# A nanobody interface on an actinomycete imine deaminase

## The starting design

The starting design was a nanobody modelled against a reactive intermediate/imine deaminase from Actinomycetes. All structures and binding effects described here were computed, and none was measured.

Target sequence: MEKLTSNELPRPAGPYSHVVVANGFAFTAGFGPHDPVTGELPDGIEAQTEAVIRNVERALAAVNLDLSSVVKVTAHLADLADFAAYNRVYERMFPAPYPVRTTVGSQLSGFLVEIDVVAALPQ

Starting nanobody sequence: QVQLVESGGGLVQAEGSLRLSCLVSGDILENAAVGWYRQAPGKQREFVARILLGGKINYADSVRGRFTISKDNSKKTLYLQMGSLQPEDTAVYYCRLIWGSLYWGQGTQVTVSS

Predicted structure:
Amino acid sequence: MEKLTSNELPRPAGPYSHVVVANGFAFTAGFGPHDPVTGELPDGIEAQTEAVIRNVERALAAVNLDLSSVVKVTAHLADLADFAAYNRVYERMFPAPYPVRTTVGSQLSGFLVEIDVVAALPQ
Amino acid sequence: QVQLVESGGGLVQAEGSLRLSCLVSGDILENAAVGWYRQAPGKQREFVARILLGGKINYADSVRGRFTISKDNSKKTLYLQMGSLQPEDTAVYYCRLIWGSLYWGQGTQVTVSS
Repeated sequence: MEKLTSNELPRPAGPYSHVVVANGFAFTAGFGPHDPVTGELPDGIEAQTEAVIRNVERALAAVNLDLSSVVKVTAHLADLADFAAYNRVYERMFPAPYPVRTTVGSQLSGFLVEIDVVAALPQ
Repeated sequence: QVQLVESGGGLVQAEGSLRLSCLVSGDILENAAVGWYRQAPGKQREFVARILLGGKINYADSVRGRFTISKDNSKKTLYLQMGSLQPEDTAVYYCRLIWGSLYWGQGTQVTVSS
């Protein structure tokens, strides 16, 4: 089992790892839409969803994976009224065939969307 | 079991070149995910170059344009071609392979003198 951080990602906002590898899977932290260098947030749900998915991509790249390896997605939206806009960006960025997904409404601290994923390692 | 053996390190003058090799046991290199990392004295191990599972290549900003990662599946070898070497490139270089888990080589020392 390996617990990893990457300087390509926003600094952890607390005591957690960016990626954990265990039993043939990679588990990512939840990522908000923060720029990995500046910490800045883009405006609006579509730009924020894209920024979140790019942070997920950076986390997957830390273990040499991309979105095609993702088996499970958990998404949290500050407002479920944003679902259609979030889903439009998601569909554009994730390759088919799609992973399983849960999307729920949640209180988020200062941003509109947060995503974590589970991905399968090559074997 | 997976075994990784790095070679090709050594002492080189600034602006010089080296090629690192990582020999991978078994017939797994073609489908494994691979990369190079380095650790300078007193610093944390840092990413240098990697080949994503889909074939895309990433480099750390500090080495982009100077280093090239490649692999030869028939020789079961991952390479790092290092050019325009500078003293700040001095480190132990490790190959990493991902195949159901993460595997690290023992490392090879690269020392760049002025």

Residues are numbered sequentially along each chain, without an antibody numbering scheme. The binder's three CDR loops converged on the target's N64, just past a helix ending in A61, A62 and V63. In CDR2, R50 also formed a salt bridge with target E8. CDR3 extended across the target's C-terminal L121, P122 and Q123 to the strand residues E2, L4 and V21.

## CDR1 and CDR2 near the target's helix

The first candidate carried G54A in CDR2, where the glycine only grazed target D66. Predicted binding was stronger, and this became the current lead. Alanine made the same marginal contact, so the contacts did not explain the gain, although replacing glycine can steady a loop.

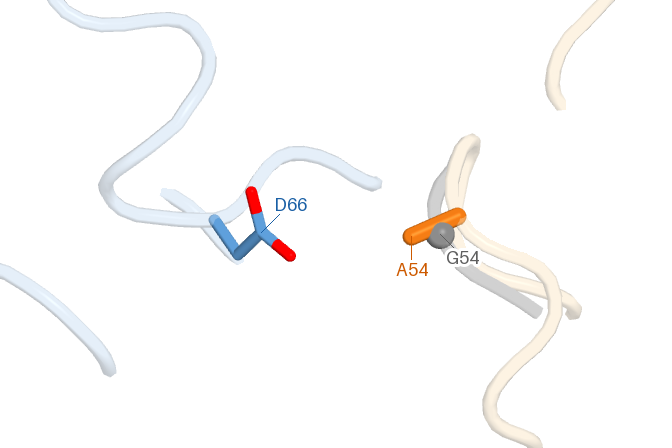
Binder swap G54A beside target D66, with the old side chain in gray, the new one in orange and target residues in blue. In every panel, a dashed line is a polar contact in that particular model; a bond that most other predictions lack is treated as absent in the text.

Next, A33E and L52S were combined. Binder A33 had rested against target N64, and L52 against A61 and N64. Predicted binding was much weaker, and the candidate could not be placed reliably. Crowding by a charged glutamate or loss of leucine's nonpolar surface could each have been responsible.

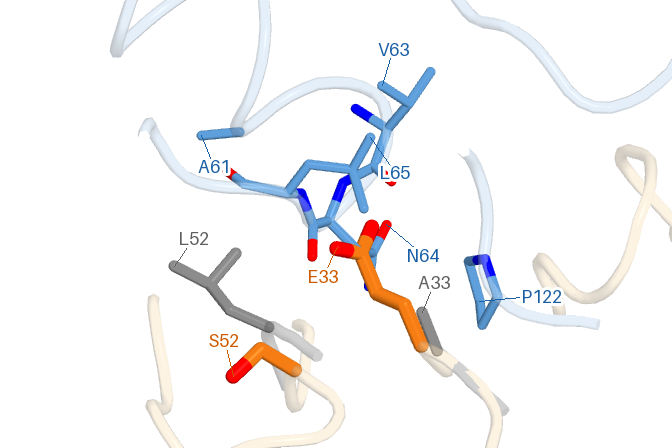
A33E and L52S, laid onto the earlier design's pose, with target A61, V63, N64, L65 and P122.

## CDR3 and its neighbouring loops

N31L was paired with G100Y. In the current lead, N31 brushed target P122, while the backbone of G100 hydrogen-bonded to the backbones of target G24 and P122. The pair gave much weaker predicted binding. L31 remained peripheral, and Y100 kept the backbone bonds while lying against target N23, G24 and Q123, but binder L102 lost target L4. The large ring may have displaced CDR3, though its effect could not be separated from that of N31L.

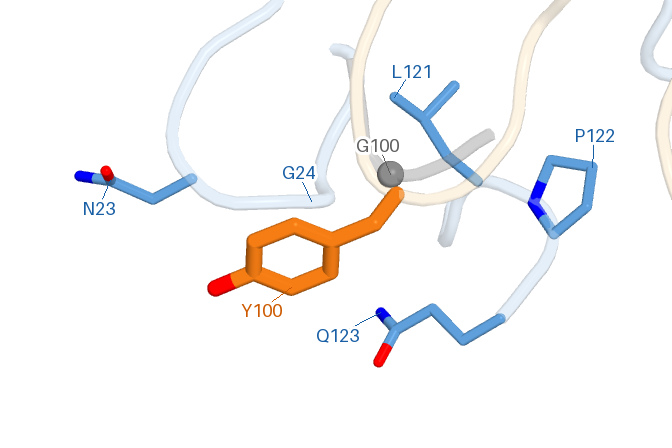
G100Y with target N23, G24, L121, P122 and Q123.

G100R then replaced the same backbone-bonded glycine, with no accompanying swap. Predicted binding was again much weaker. Arginine kept the bond to target P122 and leaned on Q123, but the bond to G24 disappeared, as did the contact between binder L102 and target L4. In this version of CDR3, a long side chain apparently disturbed the loop's fit.

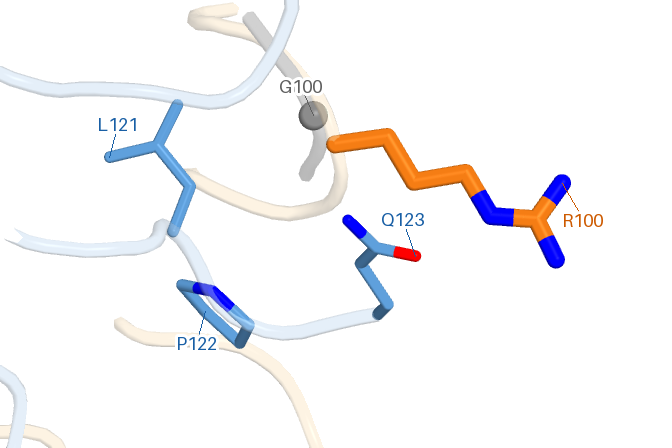
G100R with target L121, P122 and Q123.

Another candidate combined L52T, at the leucine covering target A61 and N64, with W99M, at the tryptophan lying on target P122 and Q123. Its predicted binding was much weaker, with no dependable pose. Both swaps reduced nonpolar surface, and methionine lacks a flat ring to set against proline, but neither swap was tested alone.

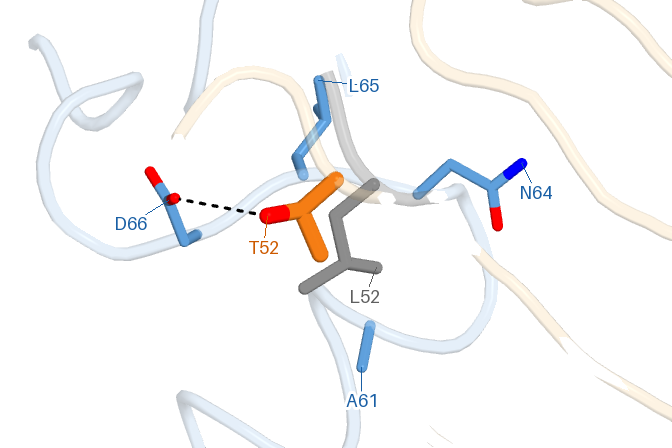
L52T with target A61, N64, L65 and D66.

## Binder position 96 at the end of the helix

R96K altered the arginine that hydrogen-bonded to the backbone of target A62 and to N64. Although the charge was conserved, predicted binding became much weaker. Lysine retained only the A62 bond. Binder I51 also lost its backbone bond to target N64 and L102 left target L4, while A54 gained a backbone bond to target D66. Lysine's compact amine probably could not span the partners that arginine's broad guanidinium group had bridged.

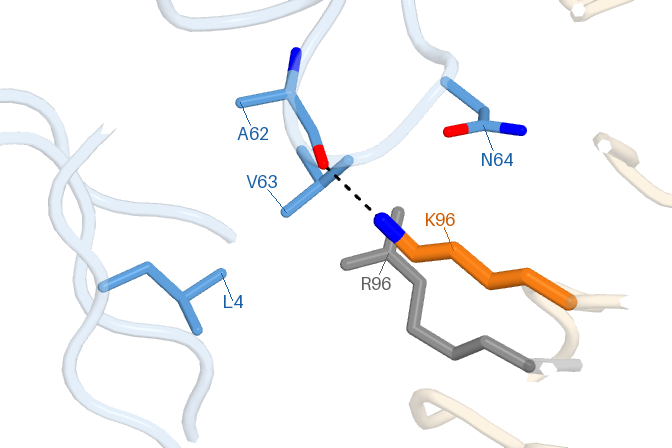
R96K with target L4, A62, V63 and N64.

R96Q put a neutral amide in place of that bridging arginine. Predicted binding was weaker, though less severely than with lysine. Glutamine kept the bond to target N64 and gave up A62, which binder Y37 took over. Binder R50 gained a bond to N64 and A54 one to D66, whereas I51 and I98 lost their hold on N64, and L102 on L4. The substitute bonds may have softened the loss, but neither replacement reproduced arginine's bridge.

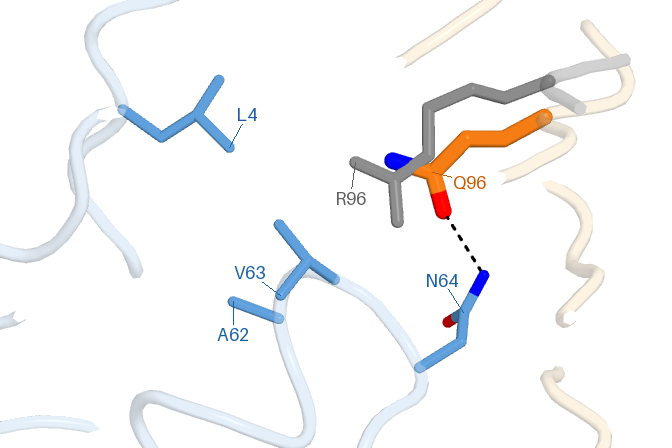
R96Q with target L4, A62, V63 and N64.

## Aliphatic side chains across the interface

L102Q changed the CDR3 leucine that sat against target E2, L4 and V21. The result was much weaker predicted binding and an uncertain placement. A polar amide was probably ill suited to this largely nonpolar patch, where it would shed water without finding good partners.

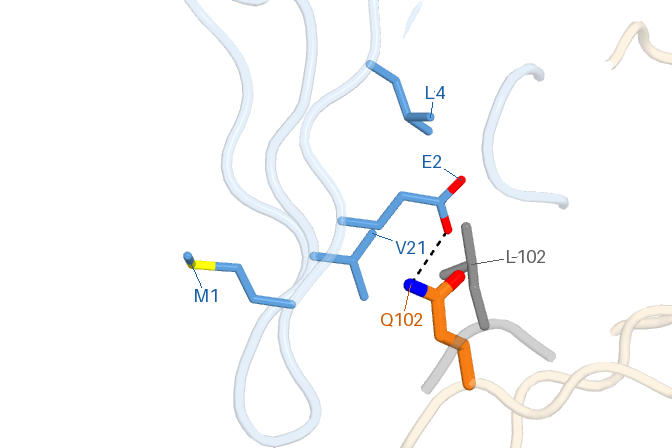
L102Q with target M1, E2, L4 and V21.

A33G and I98V were introduced together. Binder A33 had contacted target N64, and I98 had lain against V63, N64, L121 and P122. Predicted binding was stronger, so both swaps joined G54A in the current lead. G33 only skimmed N64 and P122, V98 retained N64 and L121, and binder R50 no longer pressed on N64. Smaller side chains may have relieved crowding around that asparagine, but the gain could not be assigned to either swap.

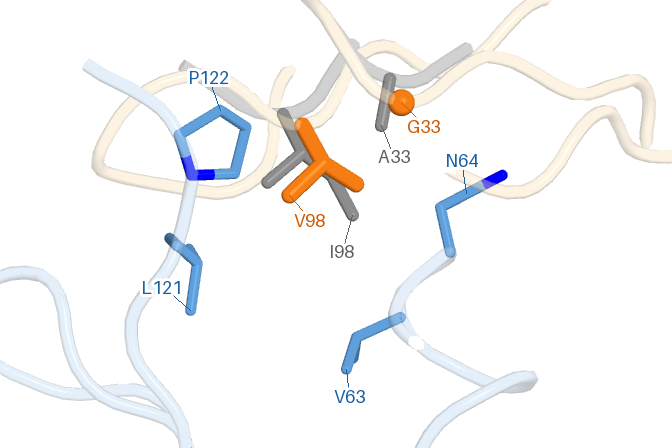
I98V and A33G with target V63, N64, L121 and P122.

L53I followed, at a leucine that contacted target L65 and P122 and bonded backbone to backbone with N64. Predicted binding was essentially unchanged, and the swap was not kept. Isoleucine preserved the nonpolar contacts, but its backbone bonded to target D66 instead. Binder L52 also reached D66, and I51 lost its bond to N64. These gains and losses appeared to cancel.

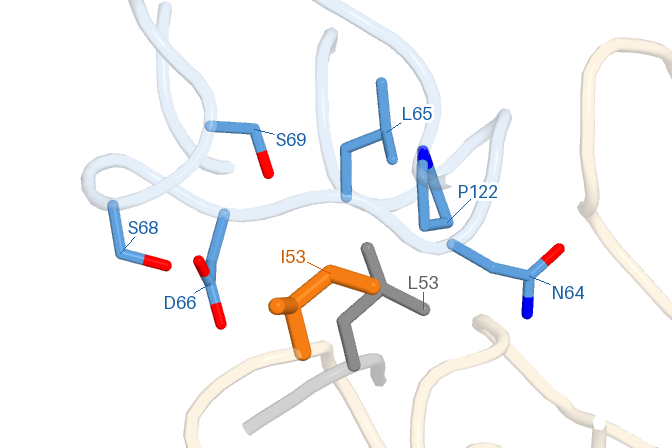
L53I with target N64, L65, D66, S68, S69 and P122.

## Binder position 102 on the target's strands

L102V shortened a leucine that, in the current lead, touched target E2, L4, V21 and V63. Predicted binding stayed about level, and the current lead was retained. Valine held only E2 and V21, binder W104 gained a hydrogen bond to E2, and V98 lost target N64. Reaching L4 and V63 therefore seemed dispensable.

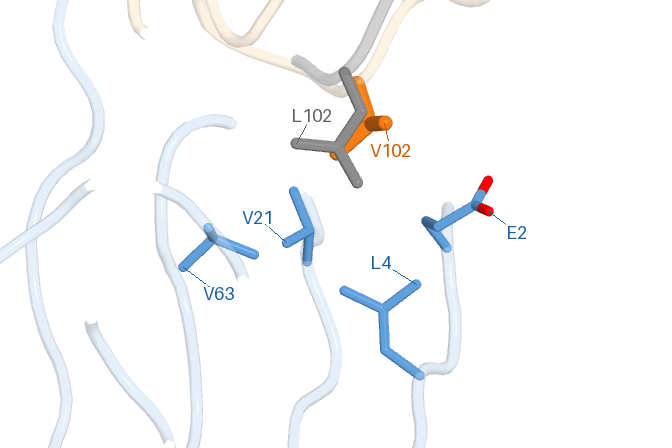
L102V with target E2, L4, V21 and V63.

L102I exchanged the same leucine, with its contacts to target E2, L4, V21 and V63, for its isomer. Stronger predicted binding made this candidate the current lead. Like valine, isoleucine touched just E2 and V21, so the contacts alone did not account for its advantage. It may have combined a well-fitting branch near the backbone with more nonpolar bulk than valine offered.

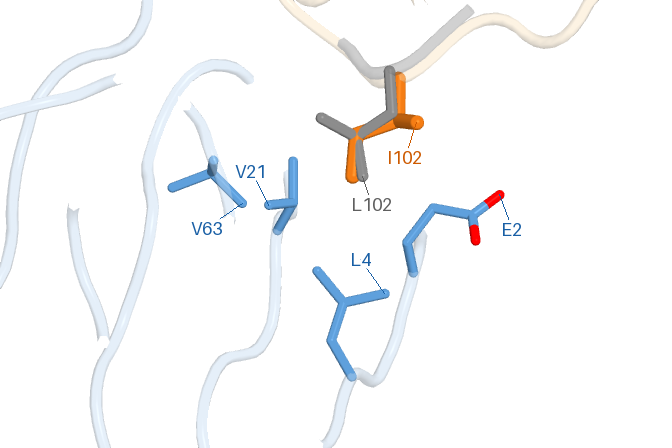
L102I with target E2, L4, V21 and V63.

I102T then placed a hydroxyl where isoleucine had met target E2 and V21. This time predicted binding was much weaker. Threonine hydrogen-bonded to E2 and still touched V21. New links ran from binder R96 to target E2 (a salt bridge), from Y37 to A62 and from A54 to D66, but binder I51, L53 and R96 all lost their bonds to target N64. Because similarly shaped valine had been tolerated, polarity was the likely cause, perhaps by drawing the interface away from N64.

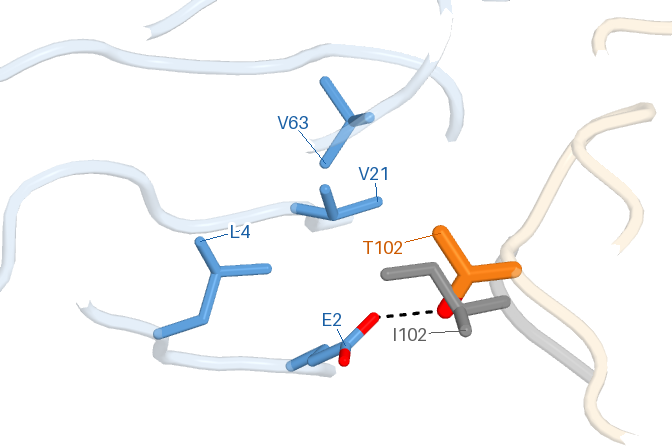
I102T with target E2, L4, V21 and V63.

## CDR3 along the target's C-terminus

G100R was revisited in the current lead, where the glycine still bonded to the backbones of target G24 and P122. Predicted binding hardly moved, and the swap was not adopted. As before, arginine kept P122, lost G24 and leaned on Q123, while here binder L53 lost target L65. Losing the G24 bond thus could not by itself explain the earlier penalty. The intervening swaps at binder positions 33, 98 and 102 may have made the loop more accommodating.

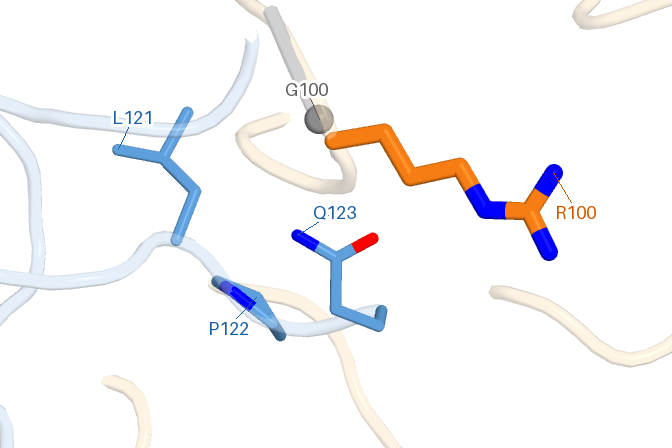
G100R in the later design, with target L121, P122 and Q123.

W99Y changed the ring lying on target P122 and Q123. Predicted binding was about the same, leaving the current lead in place. Tyrosine covered the same residues, although binder L53 lost target L65. A smaller aromatic face appeared sufficient against the proline.

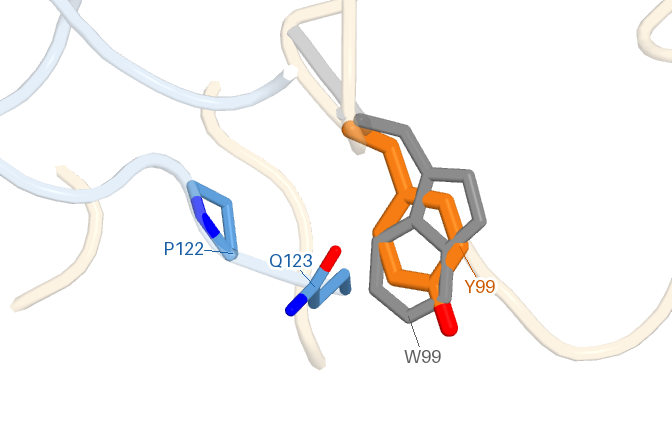
W99Y with target P122 and Q123.

W99L was combined with I102W, altering the tryptophan on target P122 and Q123 and the isoleucine on E2 and V21. Predicted binding was much weaker, and no trustworthy pose emerged. Removing the ring at 99, overfilling the site at 102, or both could have caused this.

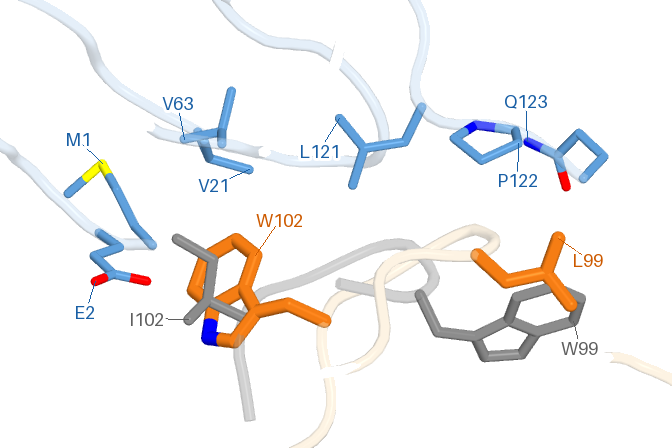
I102W and W99L with target M1, E2, V21, V63, L121, P122 and Q123.

## The assembled interface

The best design carried A33G, G54A, I98V and L102I. Its pose was modelled with confidence, and its predicted binding was much stronger than that of the starting design.

Final nanobody sequence: QVQLVESGGGLVQAEGSLRLSCLVSGDILENAGVGWYRQAPGKQREFVARILLAGKINYADSVRGRFTISKDNSKKTLYLQMGSLQPEDTAVYYCRLVWGSIYWGQGTQVTVSS

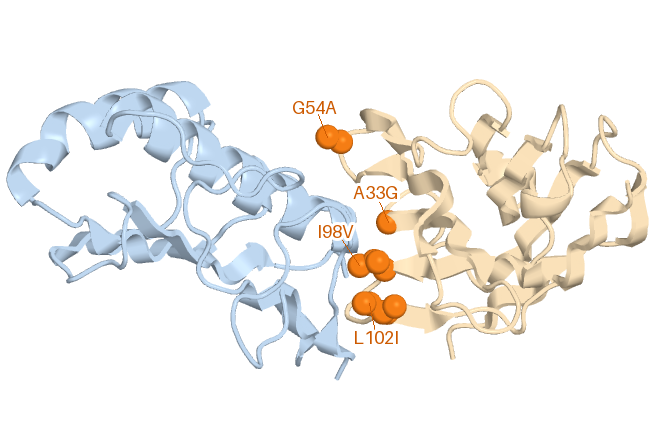
The whole final complex, with the target in pale blue, the binder in pale orange and side chains that differ from the start as orange spheres.

## What the predictions favor

The predictions favored an interface centred on target N64, held by the backbones of binder V34, I51 and L53 and by an arginine at 96 that also reached target A62. Binder R50, paired with target E8, and L52, on target A61, remained throughout, although neither was varied alone. Position 53 accepted leucine or isoleucine, alanine was preferred to glycine at 54, and the smaller G33 and V98 were favored as a pair.

Along CDR3, the predictions favored tryptophan or tyrosine at 99 against target P122, and a medium-sized aliphatic residue at 102 against target V21, preferably isoleucine. Glycine was the safest choice at 100, where tolerance of arginine depended on the surrounding sequence. The predictions argued against polar residues at 102 and against lysine or glutamine at 96. Polar residues at 33 or 52, non-aromatic residues at 99 and large rings at 100 or 102 also warranted caution, though that evidence came only from paired swaps.